# Editing a minibinder against a Gemmatimonadota TIGR03067 protein

The target, a TIGR03067 domain-containing protein from a Gemmatimonadota bacterium: MPARAPVLAASLLTASLLSCAGRANPLLGEWVSVGSEDTRMTYIFEDGGRARWILELSEGPDTFEVAYEARYGSAPIELDVGPWRSGPLAGQTLYGIVQMQGPDRFRVDFEPANPDGDGSERPATFSEQAVTFVRRVN

The starting binder, 64 residues long: RRRRYGILFLLLVDIARRRQRRARNGESDRRIREDLVRAVRFFMPDASDDEVEDIADEIEEAAA

The binder's first helix lies across a hydrophobic patch that includes target Phe64, Trp84, Pro88, Leu89 and Leu94, and extends arginines toward the strand around target Asp62. Its second helix meets target Asp38, Met41 and Leu57 through Glu59.

All structures here are computed, and each effect on binding is a prediction from the modelled interface, not a measurement. Every design is compared with the working design, the best so far, which is initially the starting binder.

## Design 1: leucine 11 to aspartate

Binder Leu11, in the first helix, rests against target Phe64, Trp84 and Leu89. Aspartate here is predicted to be strongly deleterious, and no reliable bound arrangement emerges. The likely reason is that a carboxylate must give up water to enter this hydrophobic pocket and finds no compensating partner.

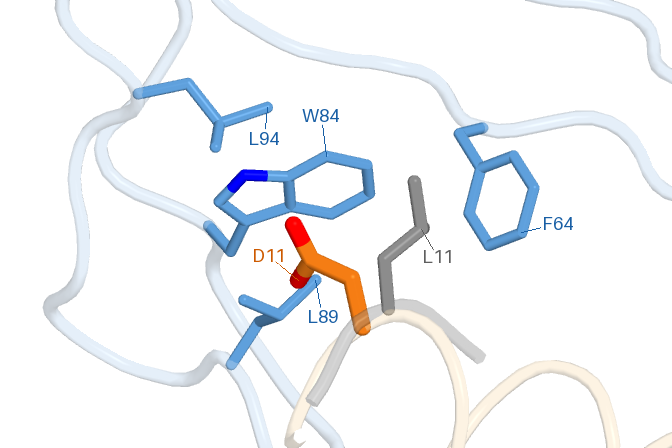
Leucine 11 to aspartate, overlaid on the earlier pose by target Phe64, Trp84 and Leu89, with the old side chain gray, the new one orange and target residues blue. Throughout, dashed lines are the polar contacts of just the one model drawn; the discussion ignores those that don't recur across predictions.

## Design 2: phenylalanine 42 to leucine

In the second helix, binder Phe42 covers target Ser33, Thr39, Met41 and Val131. With leucine, the modelled interface deteriorates sharply, leaving the binder's placement uncertain. Leucine is also hydrophobic, so the surface probably needs the breadth and flatness of a ring.

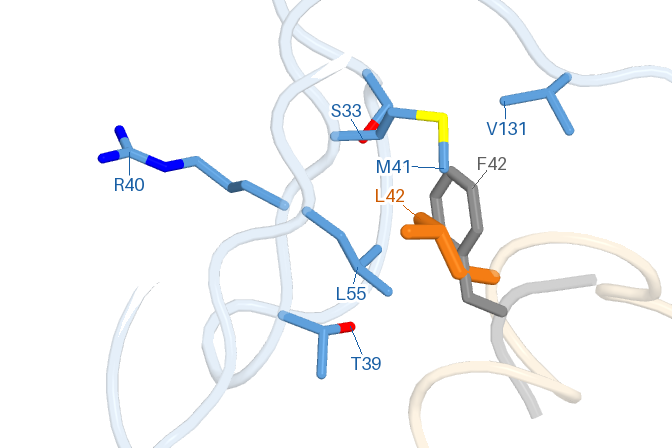
Phenylalanine 42 to leucine, with target Ser33, Thr39, Met41 and Val131.

## Design 3: arginine 19 to asparagine

Binder Arg19, in the first helix, touches target Leu57, hydrogen-bonds to the Gly60 backbone and forms a salt bridge with Asp62. The edit is predicted to be very harmful, and the complex cannot be modelled with confidence. Short, uncharged asparagine presumably cannot span this acidic stretch as arginine does.

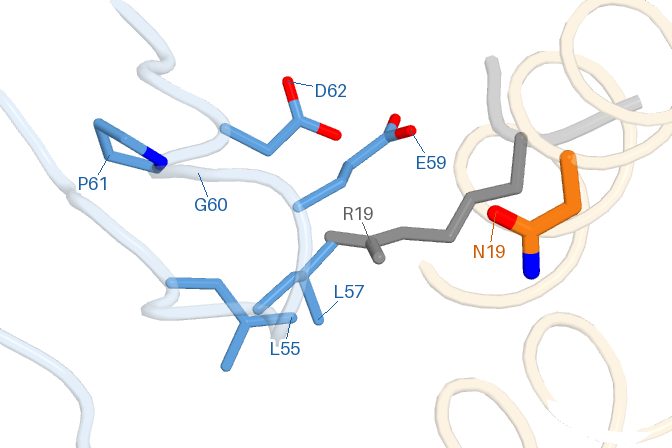
Arginine 19 to asparagine, with target Leu57, Gly60 and Asp62.

## Design 4: arginine 22 to tryptophan

One turn along, binder Arg22 bonds to the backbone of target Pro61 and pairs with Asp62. Tryptophan makes the modelled interface deteriorate greatly. Its ring lies against target Glu59 and Gly60, while binder Arg18 picks up a salt bridge to Asp62. Since that aspartate still has partners, the trouble may be a bulky ring on a polar edge as much as the lost bonds.

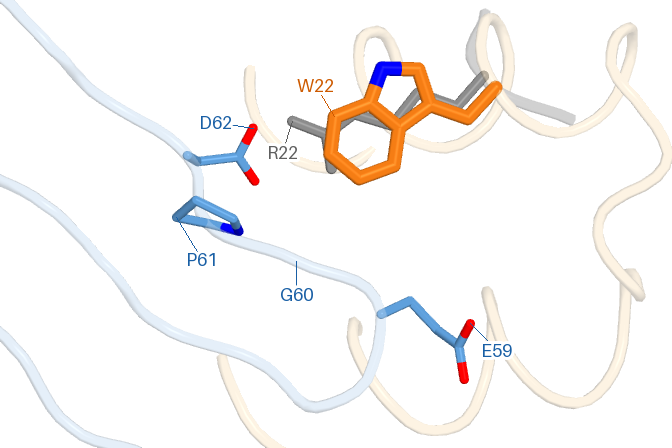
Arginine 22 to tryptophan, with target Glu59, Gly60, Pro61 and Asp62.

## Design 5: arginine 38 to glutamate

Binder Arg38, in the second helix, forms a salt bridge with target Asp38 and a hydrogen bond with Ser58. Reversing its charge is predicted to be harmful. Glutamate still bonds to target Ser58, but binder Asp35 loses some of its hold on that serine, and binder Ile15 leaves target Leu55. Repulsion from target Asp38 is a plausible cause.

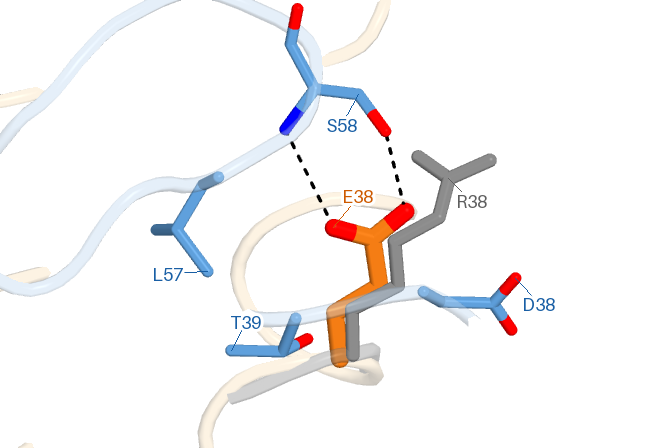
Arginine 38 to glutamate, with target Asp38 and Ser58.

## Design 6: arginine 18 to phenylalanine

From the first helix, binder Arg18 lies along target Phe64 and hydrogen-bonds to the Thr63 backbone. Phenylalanine is predicted to be strongly deleterious and yields no dependable pose. A ring could in principle pack against target Phe64, but it cannot donate the hydrogen bond, which may explain the loss.

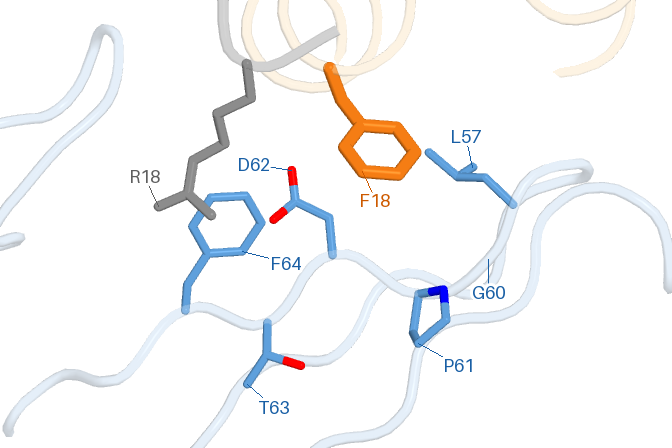
Arginine 18 to phenylalanine, with target Asp62, Thr63 and Phe64.

## Design 7: arginine 18 to tyrosine

The same binder arginine, with its contacts to target Thr63 and Phe64, now gives way to a ring bearing a hydroxyl. The modelled interface again deteriorates severely, with no settled placement. A hydrogen-bond donor alone is apparently insufficient; arginine's flexibility and its positive charge near target Asp62 may both matter.

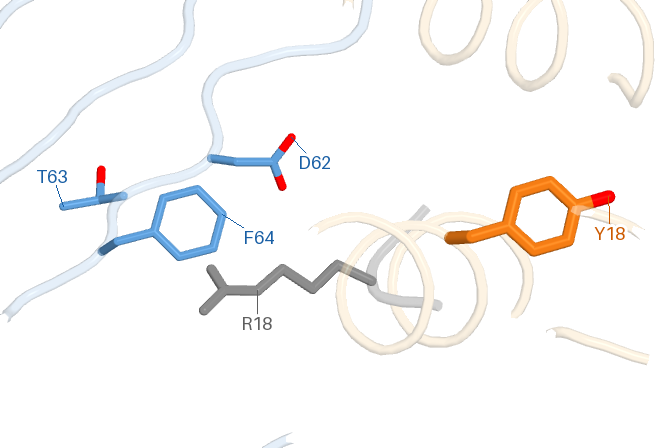
Arginine 18 to tyrosine, overlaid on the earlier pose by target Asp62, Thr63 and Phe64.

## Design 8: isoleucine 7 to serine, aspartate 14 to alanine, arginine 22 to lysine, aspartate 46 to glutamate

Binder Ile7 contacts target Leu89, Leu94 and Gly119. Binder Asp14 touches target Pro88, Arg22 engages target Pro61 and Asp62, and Asp46 sits beside target Glu128. Together the edits are predicted to be very harmful, and no trustworthy complex results. Losing hydrophobic bulk at position 7 could contribute, but the four effects cannot be separated.

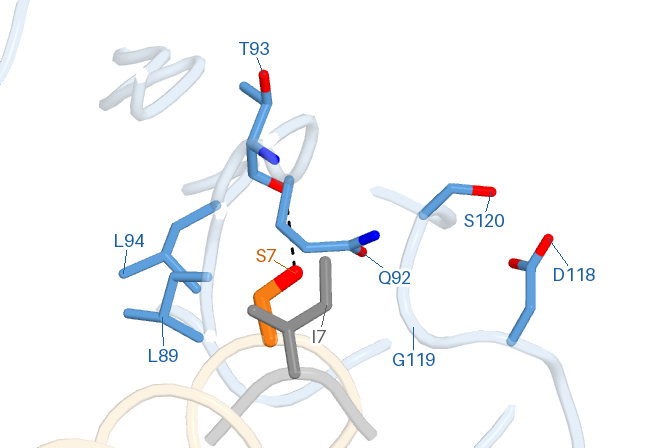
Isoleucine 7 to serine, with target Leu89, Leu94 and Gly119.

## Design 9: isoleucine 7 to tryptophan

Only binder Ile7 changes here, at the start of the first helix against target Leu89, Leu94 and Gly119. Tryptophan is predicted to be beneficial, and this becomes the working design.

Trp7 keeps target Leu94, reaches Ala113 and Asp118, and hydrogen-bonds to the backbones of Glu111 and Gly117. The large indole probably fills space that isoleucine leaves open, while offering a polar NH. Contacts also shift elsewhere: binder Asp14 gains target Phe64 and binder Ala39 gains Leu57, while binder Arg22 loses its bond to Pro61.

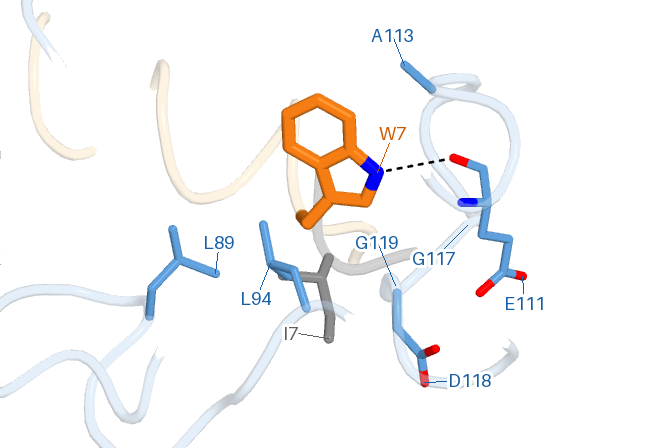
Isoleucine 7 to tryptophan, with target Leu94, Glu111, Ala113, Gly117 and Asp118.

## Design 10: aspartate 46 to glutamate

Binder Asp46, in the loop after the second helix, lies near the like charge of target Glu128. With glutamate the modelled interface improves, and the edit joins Trp7 in the working design. The two negative charges remain close, but Glu46 now touches and hydrogen-bonds to target Gln129, probably because its extra methylene supplies the reach.

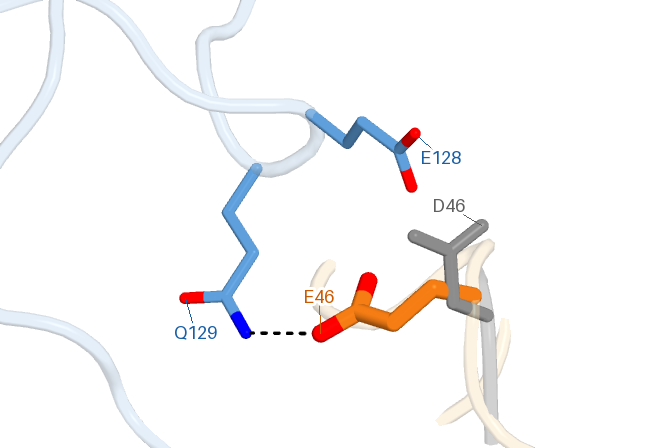
Aspartate 46 to glutamate, with target Glu128 and Gln129.

## Design 11: arginine 2 to glutamine, leucine 10 to tryptophan, arginine 19 to phenylalanine, proline 45 to asparagine

Binder Arg2 has no stable contact, and Pro45 only grazes target Glu128. Binder Leu10 rests on target Pro88 and Leu89, while Arg19 engages target Glu59, Gly60 and Asp62. The combination is predicted to be strongly deleterious, with no convincing pose. Removing Arg19 is a reasonable suspect, given design 3, although the other edits may share responsibility.

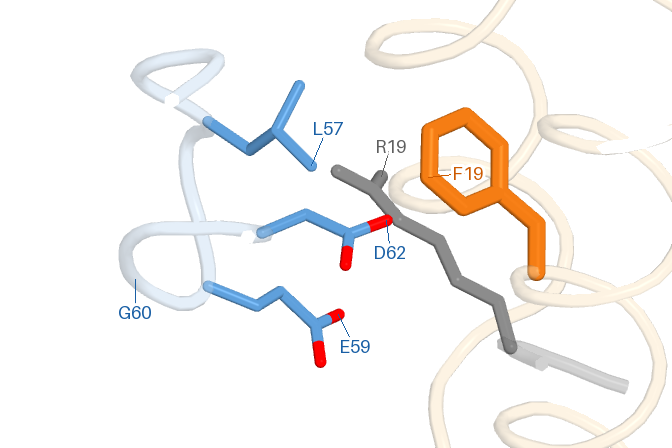
Arginine 19 to phenylalanine, with target Glu59, Gly60 and Asp62.

## Design 12: arginine 17 to lysine

Binder Arg17, in the first helix, just brushes target Pro88. Lysine is predicted to be neutral and is not kept. It makes no lasting contact, as suits a peripheral position. A few distant contacts lapse without evident cost, including a salt bridge between binder Arg4 and target Asp118.

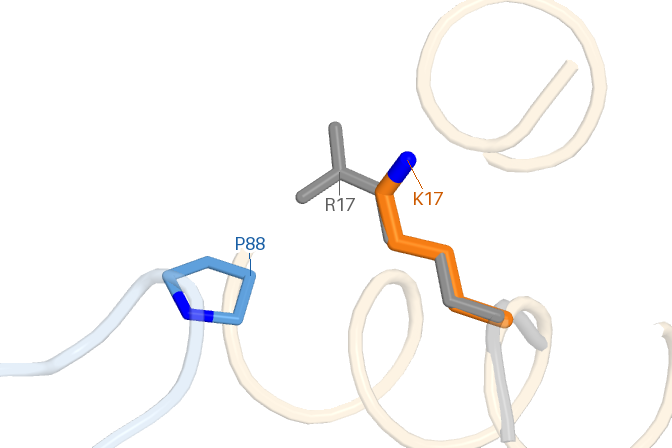
Arginine 17 to lysine, with target Pro88.

## Design 13: arginine 1 to tyrosine, arginine 4 to glutamate, aspartate 14 to leucine, arginine 38 to phenylalanine

Binder Arg1 is free of the target, whereas Arg4 forms salt bridges with target Glu111 and Asp118. Binder Asp14 lies against target Phe64 and Pro88, and Arg38 engages target Asp38 and Ser58. The modelled interface deteriorates drastically, and the binder finds no assured position. Placing Glu4 near two target carboxylates may be costly, but no edit is isolated.

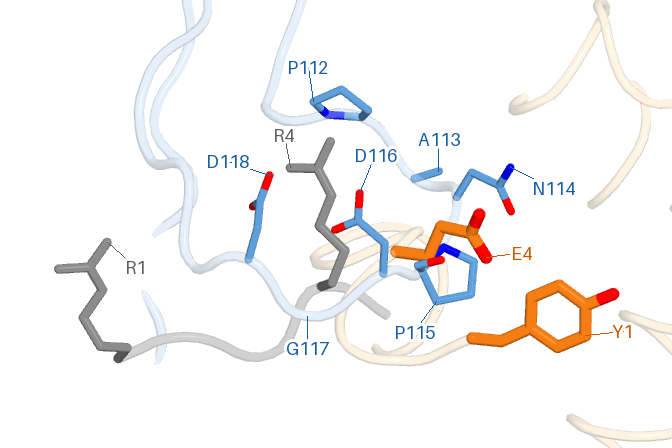
Arginine 4 to glutamate and arginine 1 to tyrosine, overlaid on the earlier pose by target Pro112 through Asp118.

## Design 14: valine 13 to leucine

Binder Val13, in the first helix, leans on target Pro88. The edit is predicted to be harmless but no help, so valine stays. Leucine touches the same proline and gains no further partner, suggesting that either side chain covers this edge adequately. Some remote contacts, including binder Glu46's bond to target Gln129, drop out for no clear reason.

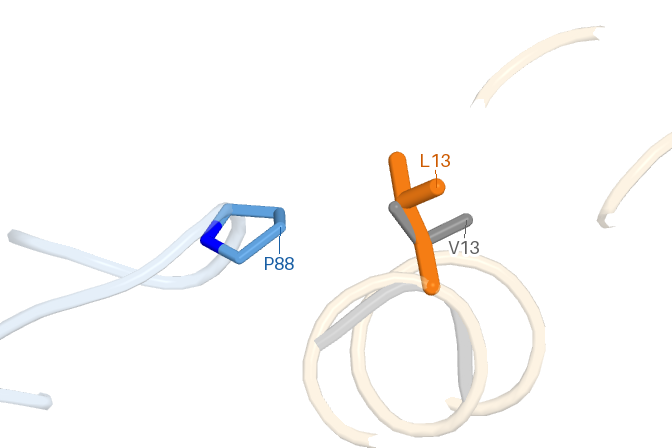
Valine 13 to leucine, with target Pro88.

## Design 15: aspartate 54 to glutamate

Binder Asp54 sits in the third helix and makes no persistent target contact. The modelled interface is essentially unchanged, and the working design stands. Glutamate is likewise out of reach of the target; small contact shifts around binder Trp7 have no obvious link to the edit.

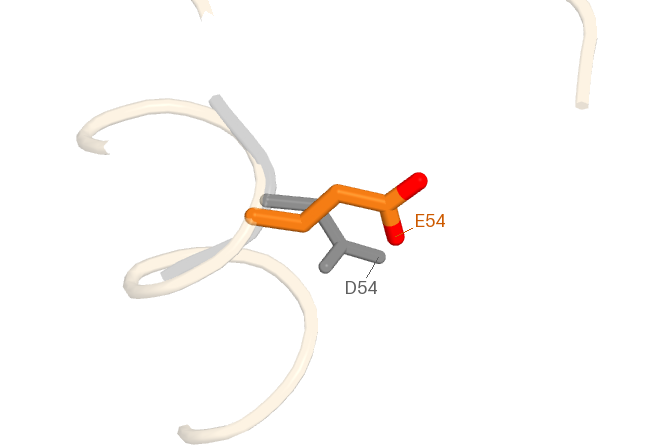
Aspartate 54 to glutamate, with no target residue close enough to be drawn.

## Design 16: leucine 8 to arginine, isoleucine 15 to valine, arginine 38 to serine, alanine 64 to serine

Binder Leu8 touches target Ala113, and Ile15 touches target Asp62 and Phe64. Binder Arg38 engages target Asp38 and Ser58, while the terminal Ala64 has no regular partner. The set is predicted to be helpful, and all four edits enter the working design.

Arg8 forms a salt bridge with target Glu111, Val15 packs against target Leu55 and Phe64, Ser38 makes a backbone hydrogen bond to target Thr39, and Ser64 remains free. Binder Trp7 now reaches target Trp53 and bonds to the Phe110 backbone in place of Glu111's. The new charge pair and repacking may both help, but no single edit can take the credit. The salt bridge at binder position 38 appears dispensable here, which fits repulsion as the problem in design 5.

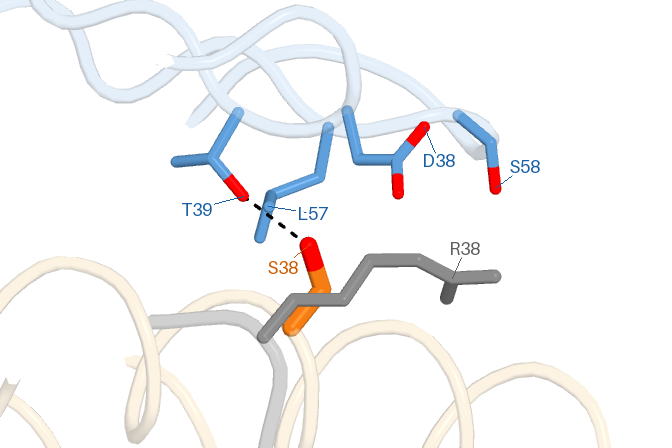
Arginine 38 to serine, with target Asp38, Thr39 and Ser58.

## Design 17: valine 15 to histidine

Binder Val15, midway along the first helix, contacts target Leu55 and Phe64. Histidine is predicted to be neutral, and valine is retained. His15 keeps target Leu55, leaves Phe64 and hydrogen-bonds to Asp62. Binder Arg18 gains a salt bridge to that aspartate as Arg19 and Arg22 lose theirs, so the gains and losses may simply cancel.

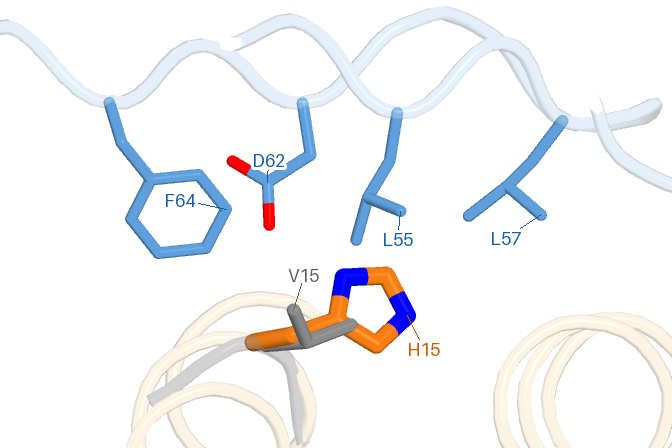
Valine 15 to histidine, with target Leu55, Asp62 and Phe64.

## The final design and what the target wants

The best overall is design 16: RRRRYGWRFLLLVDVARRRQRRARNGESDRRIREDLVSAVRFFMPEASDDEVEDIADEIEEAAS

It carries Trp7, Arg8, Val15, Ser38, Glu46 and Ser64. Its interface is modelled with confidence and is predicted to be far better than the starting one.

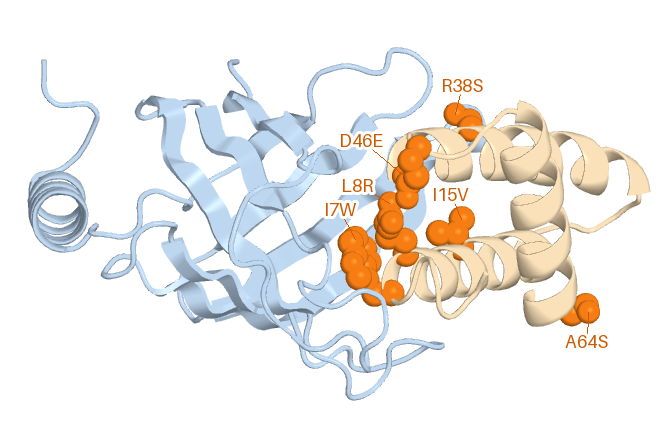
The final complex, with the target pale blue, the binder pale orange and side chains that differ from the start as orange spheres.

The predictions favor three hydrophobic anchors on the binder: tryptophan at position 7 against target Trp53, Leu94 and Phe110; leucine at 11 against Phe64, Trp84 and Leu89; and phenylalanine at 42 over Ser33, Thr39 and Met41. Around these, they favor arginines at binder positions 18, 19 and 22 along the strand bearing target Asp62, and glutamate at 46 to reach target Gln129. Binder Arg8 pairs with target Glu111 and binder Asp35 bonds to Ser58 and Glu59, although neither is tested alone.

Binder positions 13, 15, 17 and 54 tolerate the substitutions tried. The predictions argue against a buried charge at 11, a smaller side chain at 42, aromatic rings at 18 or 22, a short neutral residue at 19, and a negative charge at 38 facing the target's own Asp38.